The target is a cupin from Actinomycetes, possibly a single domain of the protein.

Target sequence: MTLAGKNLDTPDQKRSFEHGDMNVVTIAGATIVRAVFNPGWCWSTDIKPAAGTASCQVPHTGIVLSGRFAVRMDDGSETEFGPGDGHVISAGHDAWVVGDEPCVLIDIASAPPDAG

Starting nanobody, numbered sequentially along the chain: EVQLVESGGGLVQPGGSLRLSCAASGRTDSIFAMAWFRQAPGQEREFVAGILLVSGTILYADSVRGRFTNSRDNSKNTLYLQMNSLRAEDTAVYYCAALADYLYPGSTKPELYDYWGQGTLVTVSS

Predicted structure:
Amino acid sequence: MTLAGKNLDTPDQKRSFEHGDMNVVTIAGATIVRAVFNPGWCWSTDIKPAAGTASCQVPHTGIVLSGRFAVRMDDGSETEFGPGDGHVISAGHDAWVVGDEPCVLIDIASAPPDAG
Amino acid sequence: EVQLVESGGGLVQPGGSLRLSCAASGRTDSIFAMAWFRQAPGQEREFVAGILLVSGTILYADSVRGRFTNSRDNSKNTLYLQMNSLRAEDTAVYYCAALADYLYPGSTKPELYDYWGQGTLVTVSS
């Protein structure tokens, strides 16, 4: 049986960058992230140079707490998420903050489900 | 702290195959990606193949796509590189690397990787 917890305000990792920051905890093999992406943030301009891939290859499952962000999948499909929206985003996408307010979201990094 | 130990290098003829292994130990729950890099004499370290540990997503450099296969065992603490159809230009020291920074788990940039093995030499020569 597993019962474990951590607090995102005392993260295992804190990363700050040009257009935001992330707080990361790893809890019994699960990874939970609180991200703050400021206006002007875009994966393909802010992350891609360091990532070295054509698009983001990290799947995301999460929820937007405030602000808005948009996602474009490699196949061209596009969706915008705002406060209270849950998201499941598979590998192969670009993303950016929409509007002039920060987007604050929670992501859980996990393997994609086999049965979808 | 994470330790990485490579094995499986050696001398092989062009067209041959080798399988490299990288065993990871220590705080392996703190890493988000593992990758193979290679370095020929006088060259910079070059990304070869990587794996995002949580999602299982596998990445390849264009120069090895279709010839090399990146995989890991059931424990998820050992990374393998199956190298087929080897060419003289594949000759290099092959390094296993691990990335502990969540922000760039798919990075092909060696300066972003936090842990490195000592390397294993692969020589492809007729």
């Amino acid at each position: 049986m597993t019962l474990a917890g951590k607090n995102l305000d005392t993260p295992d990792q804190k990363r700050s960058f040009e257009h935001g920051d992330m707080n990361v905890v790893t809890i019994a093999g699960a990874t939970i992230v609180r991200a703050v992406f400021n206006p002007g943030w875009c994966w393909s301009t802010d992350i891609k140079p360091a990532a070295g891939t054509a698009s983001c290859q990290v799947p995301h499952t999460g929820i937007v707490l405030s602000g808005r962000f948009a996602v474009r999948m490699d196949d061209g499909s596009e969706t915008e998420f705002g406060p209270g929206d849950g998201h499941v985003i598979s590998a192969g996408h670009d993303a950016w903050v929409v509007g002039d307010e920060p987007c604050v979201l929670i992501d859980i990094a996990s393997a994609p489900p086999d049965a979808g | 702290e994470v330790q990485l130990v490579e094995s499986g290098g050696g001398l092989v003829q062009p067209g041959g195959s080798l399988r490299l292994s990288c065993a990871a130990s220590g705080r392996t729950d703190s890493i988000f990606a593992m990758a193979w890099f290679r370095q020929a004499p006088g060259q910079e370290r070059e990304f070869v193949a990587g794996i995002l540990l949580v999602s299982g997503t596998i990445l390849y450099a264009d120069s090895v796509r279709g010839r090399f296969t990146n995989s890991r065992d059931n424990s998820k603490n050992t990374l393998y590189l199956q190298m087929n159809s080897l060419r003289a230009e594949d000759t290099a020291v092959y390094y296993c690397a691990a990335l502990a920074d969540y922000l760039y788990p798919g990075s092909t940039k060696p300066e972003l990787y936090d842990y490195w093995g000592q390397g294993t030499l692969v020589t492809v020569s007729s």

All structures here are computed, and every statement about binding is a prediction drawn from a modeled interface, not a measurement.

## Mutant 1

What does S107T, in the binder's CDR3, do to the starting design?

Prediction: The change is predicted to be tolerated, with no clear gain. Like serine, threonine hydrogen-bonds to the backbone of target A50 and rests against A51 in a target helix. The retained hydroxyl probably explains the similar result. The starting sequence remains the working design.

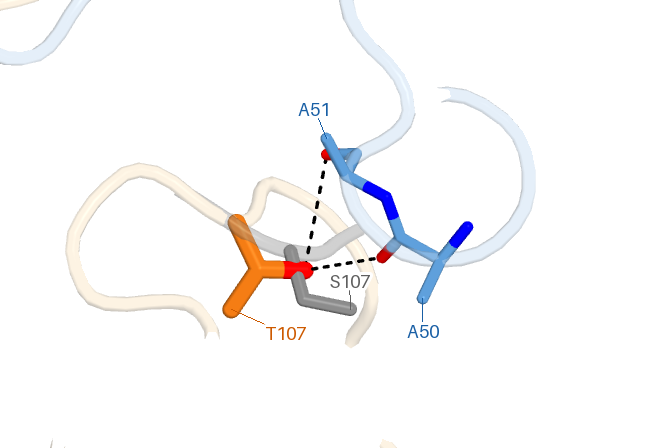
S107T beside target A50 and A51, with the old side chain gray, the new one orange and target residues blue. Throughout, dashed lines are the polar contacts of just the one model drawn; the text follows the consensus of the predictions, so the two can differ.

## Mutant 2

How does the binder respond to Y102F+Y104F in CDR3?

Prediction: The predicted effect is strongly negative. In the working design, Y102 lies on the target strand residues M22, V24, T31 and V33 and makes a backbone hydrogen bond to Q13, while Y104 meets target I47 and A50. The mutant cannot be placed reliably. Both rings lose only a hydroxyl, but which loss matters is unresolved, and neither change is kept.

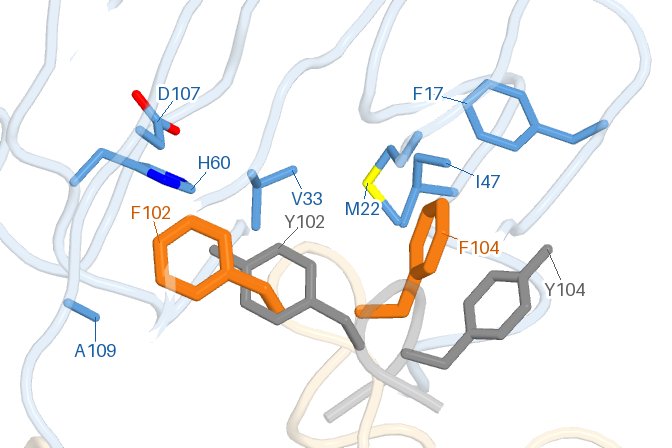
Y102F+Y104F, with target residues including F17, M22, V33 and I47.

## Mutant 3

What follows from L112Y, late in CDR3?

Prediction: This mutant is expected to be a stronger binder and becomes the working design. Tyrosine contacts target A50 as leucine did, perhaps covering it better with its broad ring. Nearby, binder T108 gains a hydrogen bond to the backbone of target A51, while binder K109 loses contact with A50, so the benefit may be partly indirect.

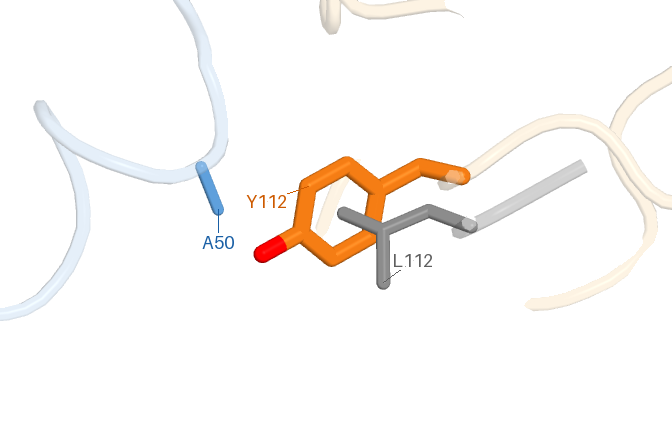
L112Y next to target A50.

## Mutant 4

What happens with Y102L alone?

Prediction: The change is predicted to be severely damaging and is dropped. Tyrosine spans target M22, V24, T31 and V33, whereas leucine retains only V33. The backbone hydrogen bond to target Q13 also disappears. A smaller side chain apparently cannot cover this largely nonpolar surface or hold the loop in the same position.

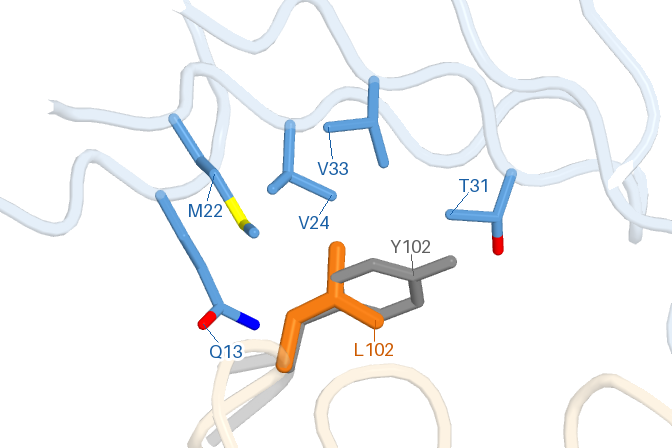
Y102L with target Q13, M22, V24, T31 and V33.

## Mutant 5

How does F32N+L52F, in CDR1 and CDR2, compare with the working design?

Prediction: A much weaker binder is expected, so the pair is set aside. Binder F32 had rested on target Q13 and V24, and binder L52 on target V58. No dependable binding arrangement emerges for the mutant. Asparagine gives up a nonpolar ring and phenylalanine adds bulk, and either could be responsible.

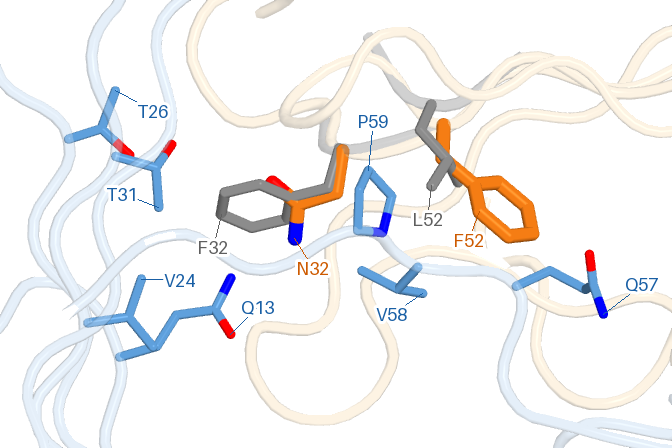
F32N+L52F laid onto the earlier design's pose, near target Q13, V24 and V58.

## Mutant 6

What is the effect of L59Q+T108N, in CDR2 and CDR3?

Prediction: The predicted effect is sharply negative. In the working design, binder L59 leans on target Q57, and binder T108 hydrogen-bonds to the backbone of target A51 and G52. The mutant's position on the target is uncertain. Amide side chains may fit these spots poorly, though the two effects cannot be separated. Both changes are discarded.

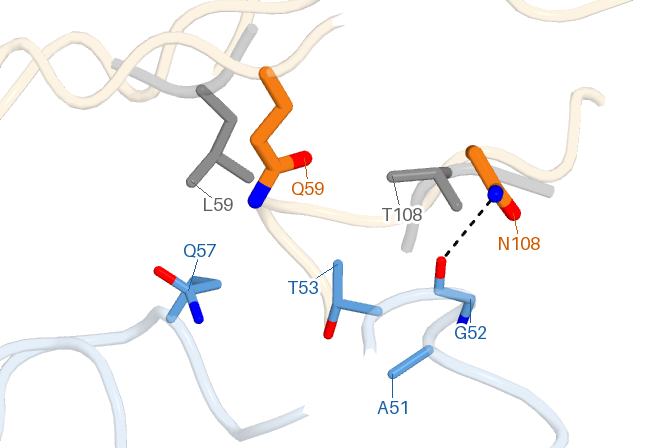
L59Q+T108N with target A51, G52, T53 and Q57.

## Mutant 7

How does F32T+K109W, in CDR1 and CDR3, fare?

Prediction: The pair is predicted to be highly damaging and is not retained. Binder K109 had hydrogen-bonded to the backbone of target P49 and touched G52, while F32 met target Q13 and V24. The model finds no convincing placement for the mutant. Losing the ring at 32 or replacing a flexible lysine with a rigid indole could each explain this.

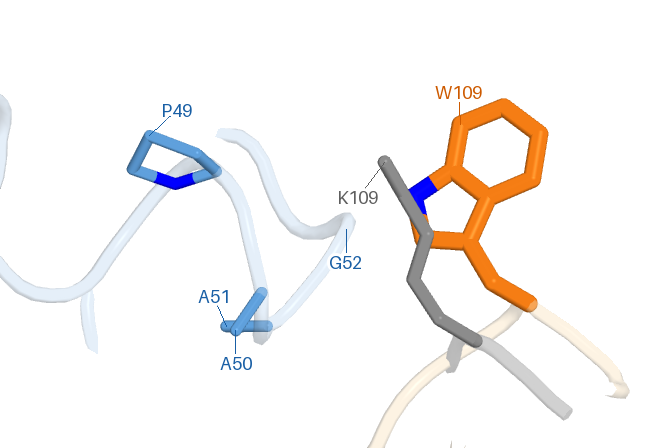
K109W near target P49, A50, A51 and G52.

## Mutant 8

What does Y102I do?

Prediction: The mutant is expected to be a weaker binder, though the loss is smaller than with leucine. Isoleucine keeps only target V24 from the tyrosine's footprint, and the backbone hydrogen bond to target Q13 is again missing. Nonpolar character alone seems insufficient here. The contacts do not explain why isoleucine fares better than leucine. Y102 stays.

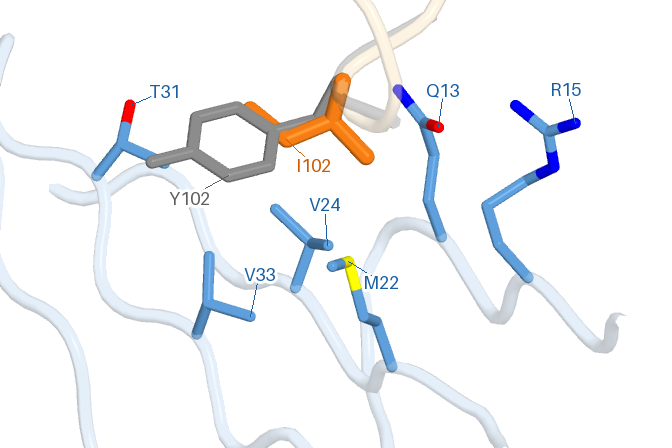
Y102I with target Q13, M22, V24, T31 and V33.

## Mutant 9

What results from F32Q+Y102W?

Prediction: The predicted effect is negative and large, leaving the working design unchanged. The binder shifts on the target. Tryptophan reaches target V24, T31 and V33 but loses M22 and the backbone hydrogen bond to Q13. Glutamine only grazes target T31, in place of the contacts F32 made with Q13 and V24. Either change could have unseated the binder.

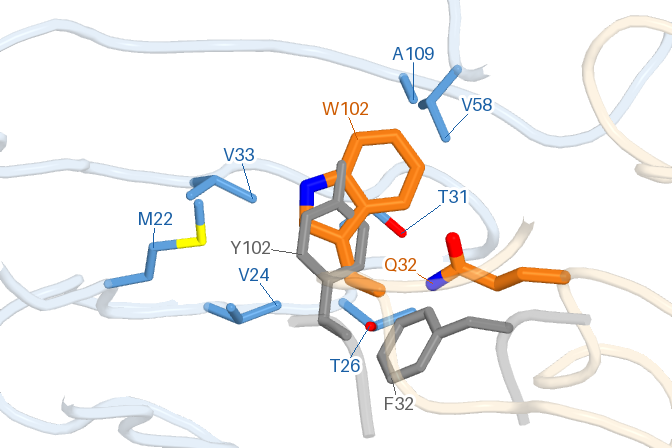
F32Q+Y102W with target residues including M22, V24, T31 and V33.

## Mutant 10

What does L103I+T108V do in CDR3?

Prediction: The pair is predicted to be advantageous, and both changes enter the working design. Binder residue 103 moves from target F17 and M22 to R15. V108 gives up the threonine's side-chain hydrogen bonds but keeps the backbone-to-backbone bond with target A51 and settles against G52 and T53.

Binder Y104 also leaves target A50 for new contacts with W43, A51 and C56. The gain may come from repacking of the loop and cannot be assigned to either change.

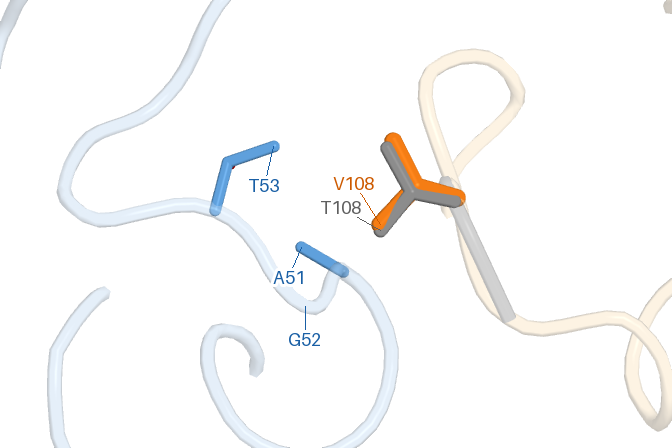
T108V against target A51, G52 and T53.

## Mutant 11

How does D101N+Y102H, at neighboring CDR3 positions, turn out?

Prediction: This mutant is expected to be a far weaker binder and is not carried forward. It has no trustworthy modeled pose. Neutral asparagine cannot reproduce the salt bridge from binder D101 to target R15, and histidine offers a smaller, more polar ring to target M22, V24 and V33. Both are plausible causes.

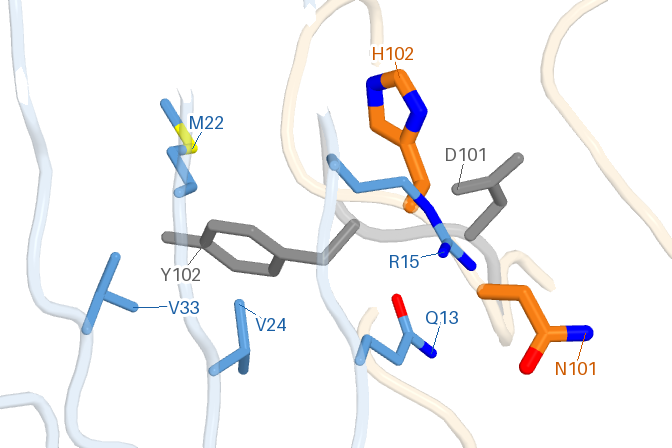
D101N+Y102H laid onto the earlier design's pose, near target Q13, R15, M22, V24 and V33.

## Mutant 12

What happens with F32L+Y102L?

Prediction: The predicted effect is strongly negative, and both aromatic residues stay. L32 merely brushes target T31, where F32 had met Q13 and V24. L102 touches target Q13 and V24 but loses M22, V33 and the backbone hydrogen bond. Since Y102L was already predicted to be very damaging alone, this mutant says little about F32L.

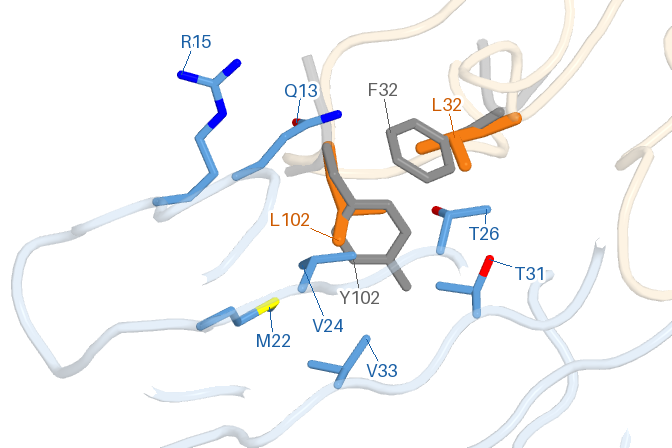
F32L+Y102L with target residues including Q13, M22, V24, T31 and V33.

## Mutant 13

What is the effect of V54L+V108T, a CDR2 change combined with a reversion in CDR3?

Prediction: The pair is predicted to be severely damaging and is dropped. Binder V54 had sat against target A109 and S110, but the longer leucine only skims the stretch from A109 to P112. T108 holds no consistent contact, losing valine's grip on target A51, G52 and T53. Threonine made good contacts in earlier designs, so leucine may be displacing the binder, although this mutant does not isolate it.

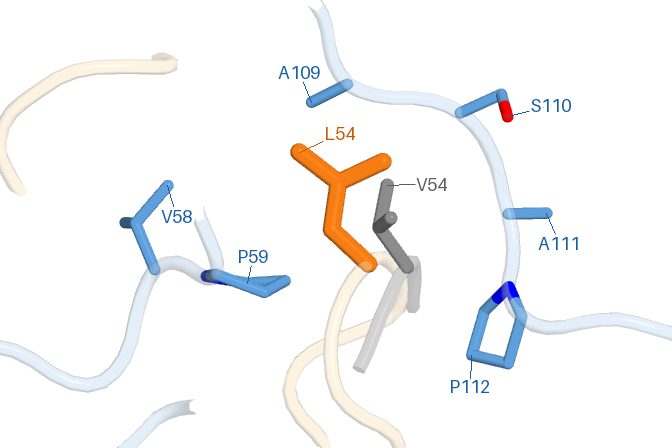
V54L near target A109 to P112, with the old binder laid onto the new pose.

## Mutant 14

How does the binder respond to D101Y+Y104W in CDR3?

Prediction: A much weaker binder is expected, and the working design stands. The mutant cannot be docked with any certainty. Tyrosine at 101 removes the charge that paired with target R15. Tryptophan enlarges a ring that already sat among target W43, I47, A51, C56 and V58 and hydrogen-bonded to the backbone of Q57. Lost charge pairing, crowding or both may be at work.

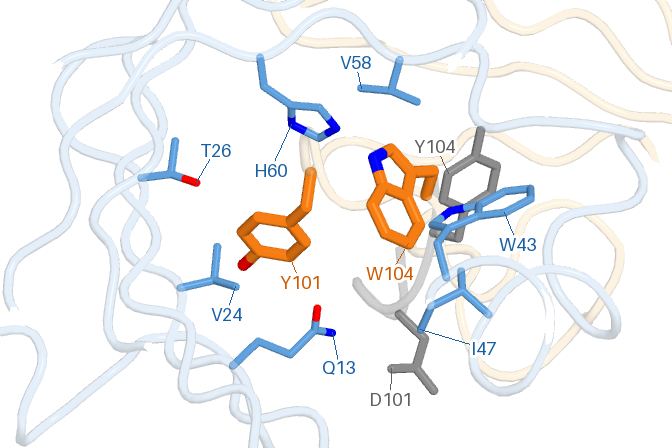
D101Y+Y104W with target residues including Q13, W43, I47 and V58.

## Mutant 15

What follows from S55N+P105L, in CDR2 and CDR3?

Prediction: The predicted effect is positive and large, making this the new working design. Binder L105 packs against target V58, which proline only brushed. N55, like the serine before it, makes just glancing contact around the target's S110 loop.

Elsewhere, binder V54 gains contact with target T31 and a backbone-to-backbone hydrogen bond with S110. Binder I103 reaches target F17, while Y104 leaves W43 and I47. Better nonpolar contact and a reseated CDR2 could both contribute, and neither change is tested alone.

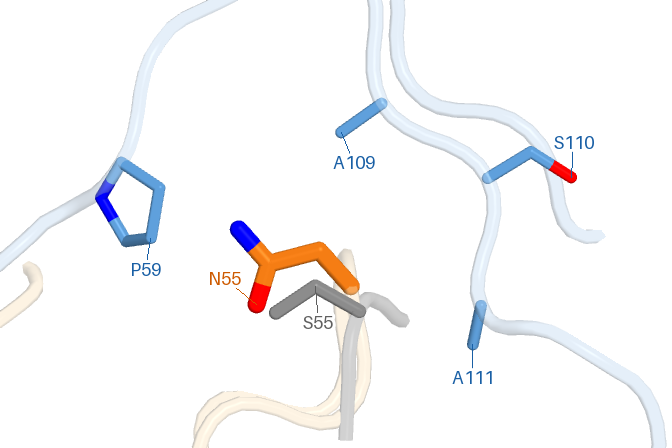
S55N near target P59, A109, S110 and A111.

## Mutant 16

What does I103L+Y104F do in CDR3?

Prediction: The pair is predicted to be tolerated without a clear advantage, so I103 and Y104 remain. Leucine keeps isoleucine's contacts with target R15 and F17, and phenylalanine keeps tyrosine's with A50. The hydroxyl at 104 seems dispensable here. That points toward Y102F as the problem in mutant 2, though the surrounding sequence has since changed.

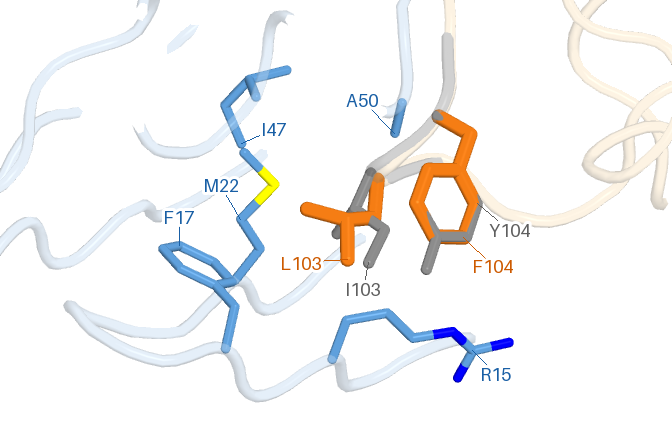
I103L+Y104F with target residues including R15, F17 and A50.

## Mutant 17

How does A100L+S107I, both in CDR3, fare?

Prediction: The pair is predicted to be highly damaging and is not adopted. No reliable complex emerges. Binder A100 had made a backbone hydrogen bond to target Q13, which a bulkier side chain might disturb. Isoleucine at 107 lacks the hydroxyl that let both serine and threonine bond to the backbone of target A50. Either could account for the loss.

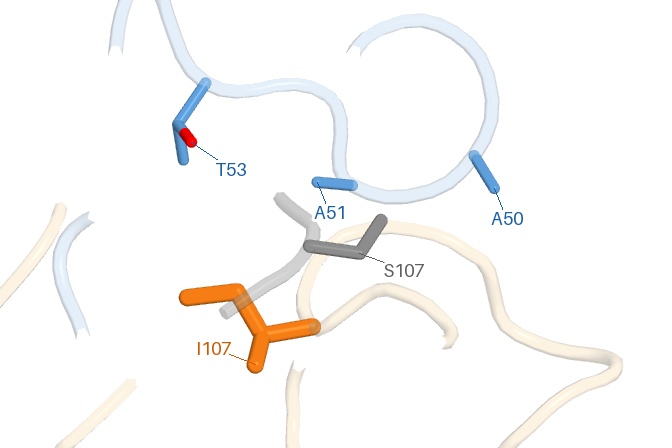
S107I near target A50, A51 and T53.

## What the target wants

The best design is mutant 15, which carries S55N+L103I+P105L+T108V+L112Y. It is expected to be a much stronger binder than the starting nanobody, and its interface is modeled with confidence.

Final sequence: EVQLVESGGGLVQPGGSLRLSCAASGRTDSIFAMAWFRQAPGQEREFVAGILLVNGTILYADSVRGRFTNSRDNSKNTLYLQMNSLRAEDTAVYYCAALADYIYLGSVKPEYYDYWGQGTLVTVSS

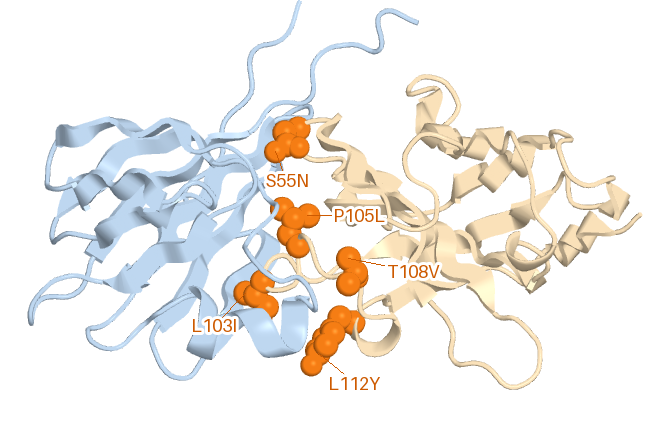
The final complex, with the target pale blue, the binder pale orange and side chains that differ from the start shown as orange spheres.

On the target's strands, the predictions favor tyrosine at binder position 102, covering M22, V24, T31 and V33, with the backbones of binder residues 100 and 102 bonded to Q13. This is the best-supported preference, because both single replacements are predicted to weaken binding. The favored designs also keep a small A100, an acidic D101 facing target R15 and an aromatic F32 near target V24, although these are only varied in pairs. Isoleucine or leucine at 103 suits target R15 and F17.

Along target P49 to T53, the predictions favor backbone hydrogen bonds backed by nonpolar contact. The binder supplies these with serine or threonine at 107, valine at 108, lysine at 109, tyrosine or phenylalanine at 104 and tyrosine at 112. Around target Q57 and V58, the best design places leucines at binder positions 52, 59 and 105. Its compact V54, with N55 alongside, bonds backbone to backbone with target S110 and A111.

Above all, the predictions argue against aliphatic replacements for Y102. With less certainty, since the evidence comes from paired changes, they also disfavor removing the ring at binder position 32, the charge at 101 or the hydroxyl at 107, introducing amides at 59 and 108, and adding bulk at 52, 54, 100, 104 or 109.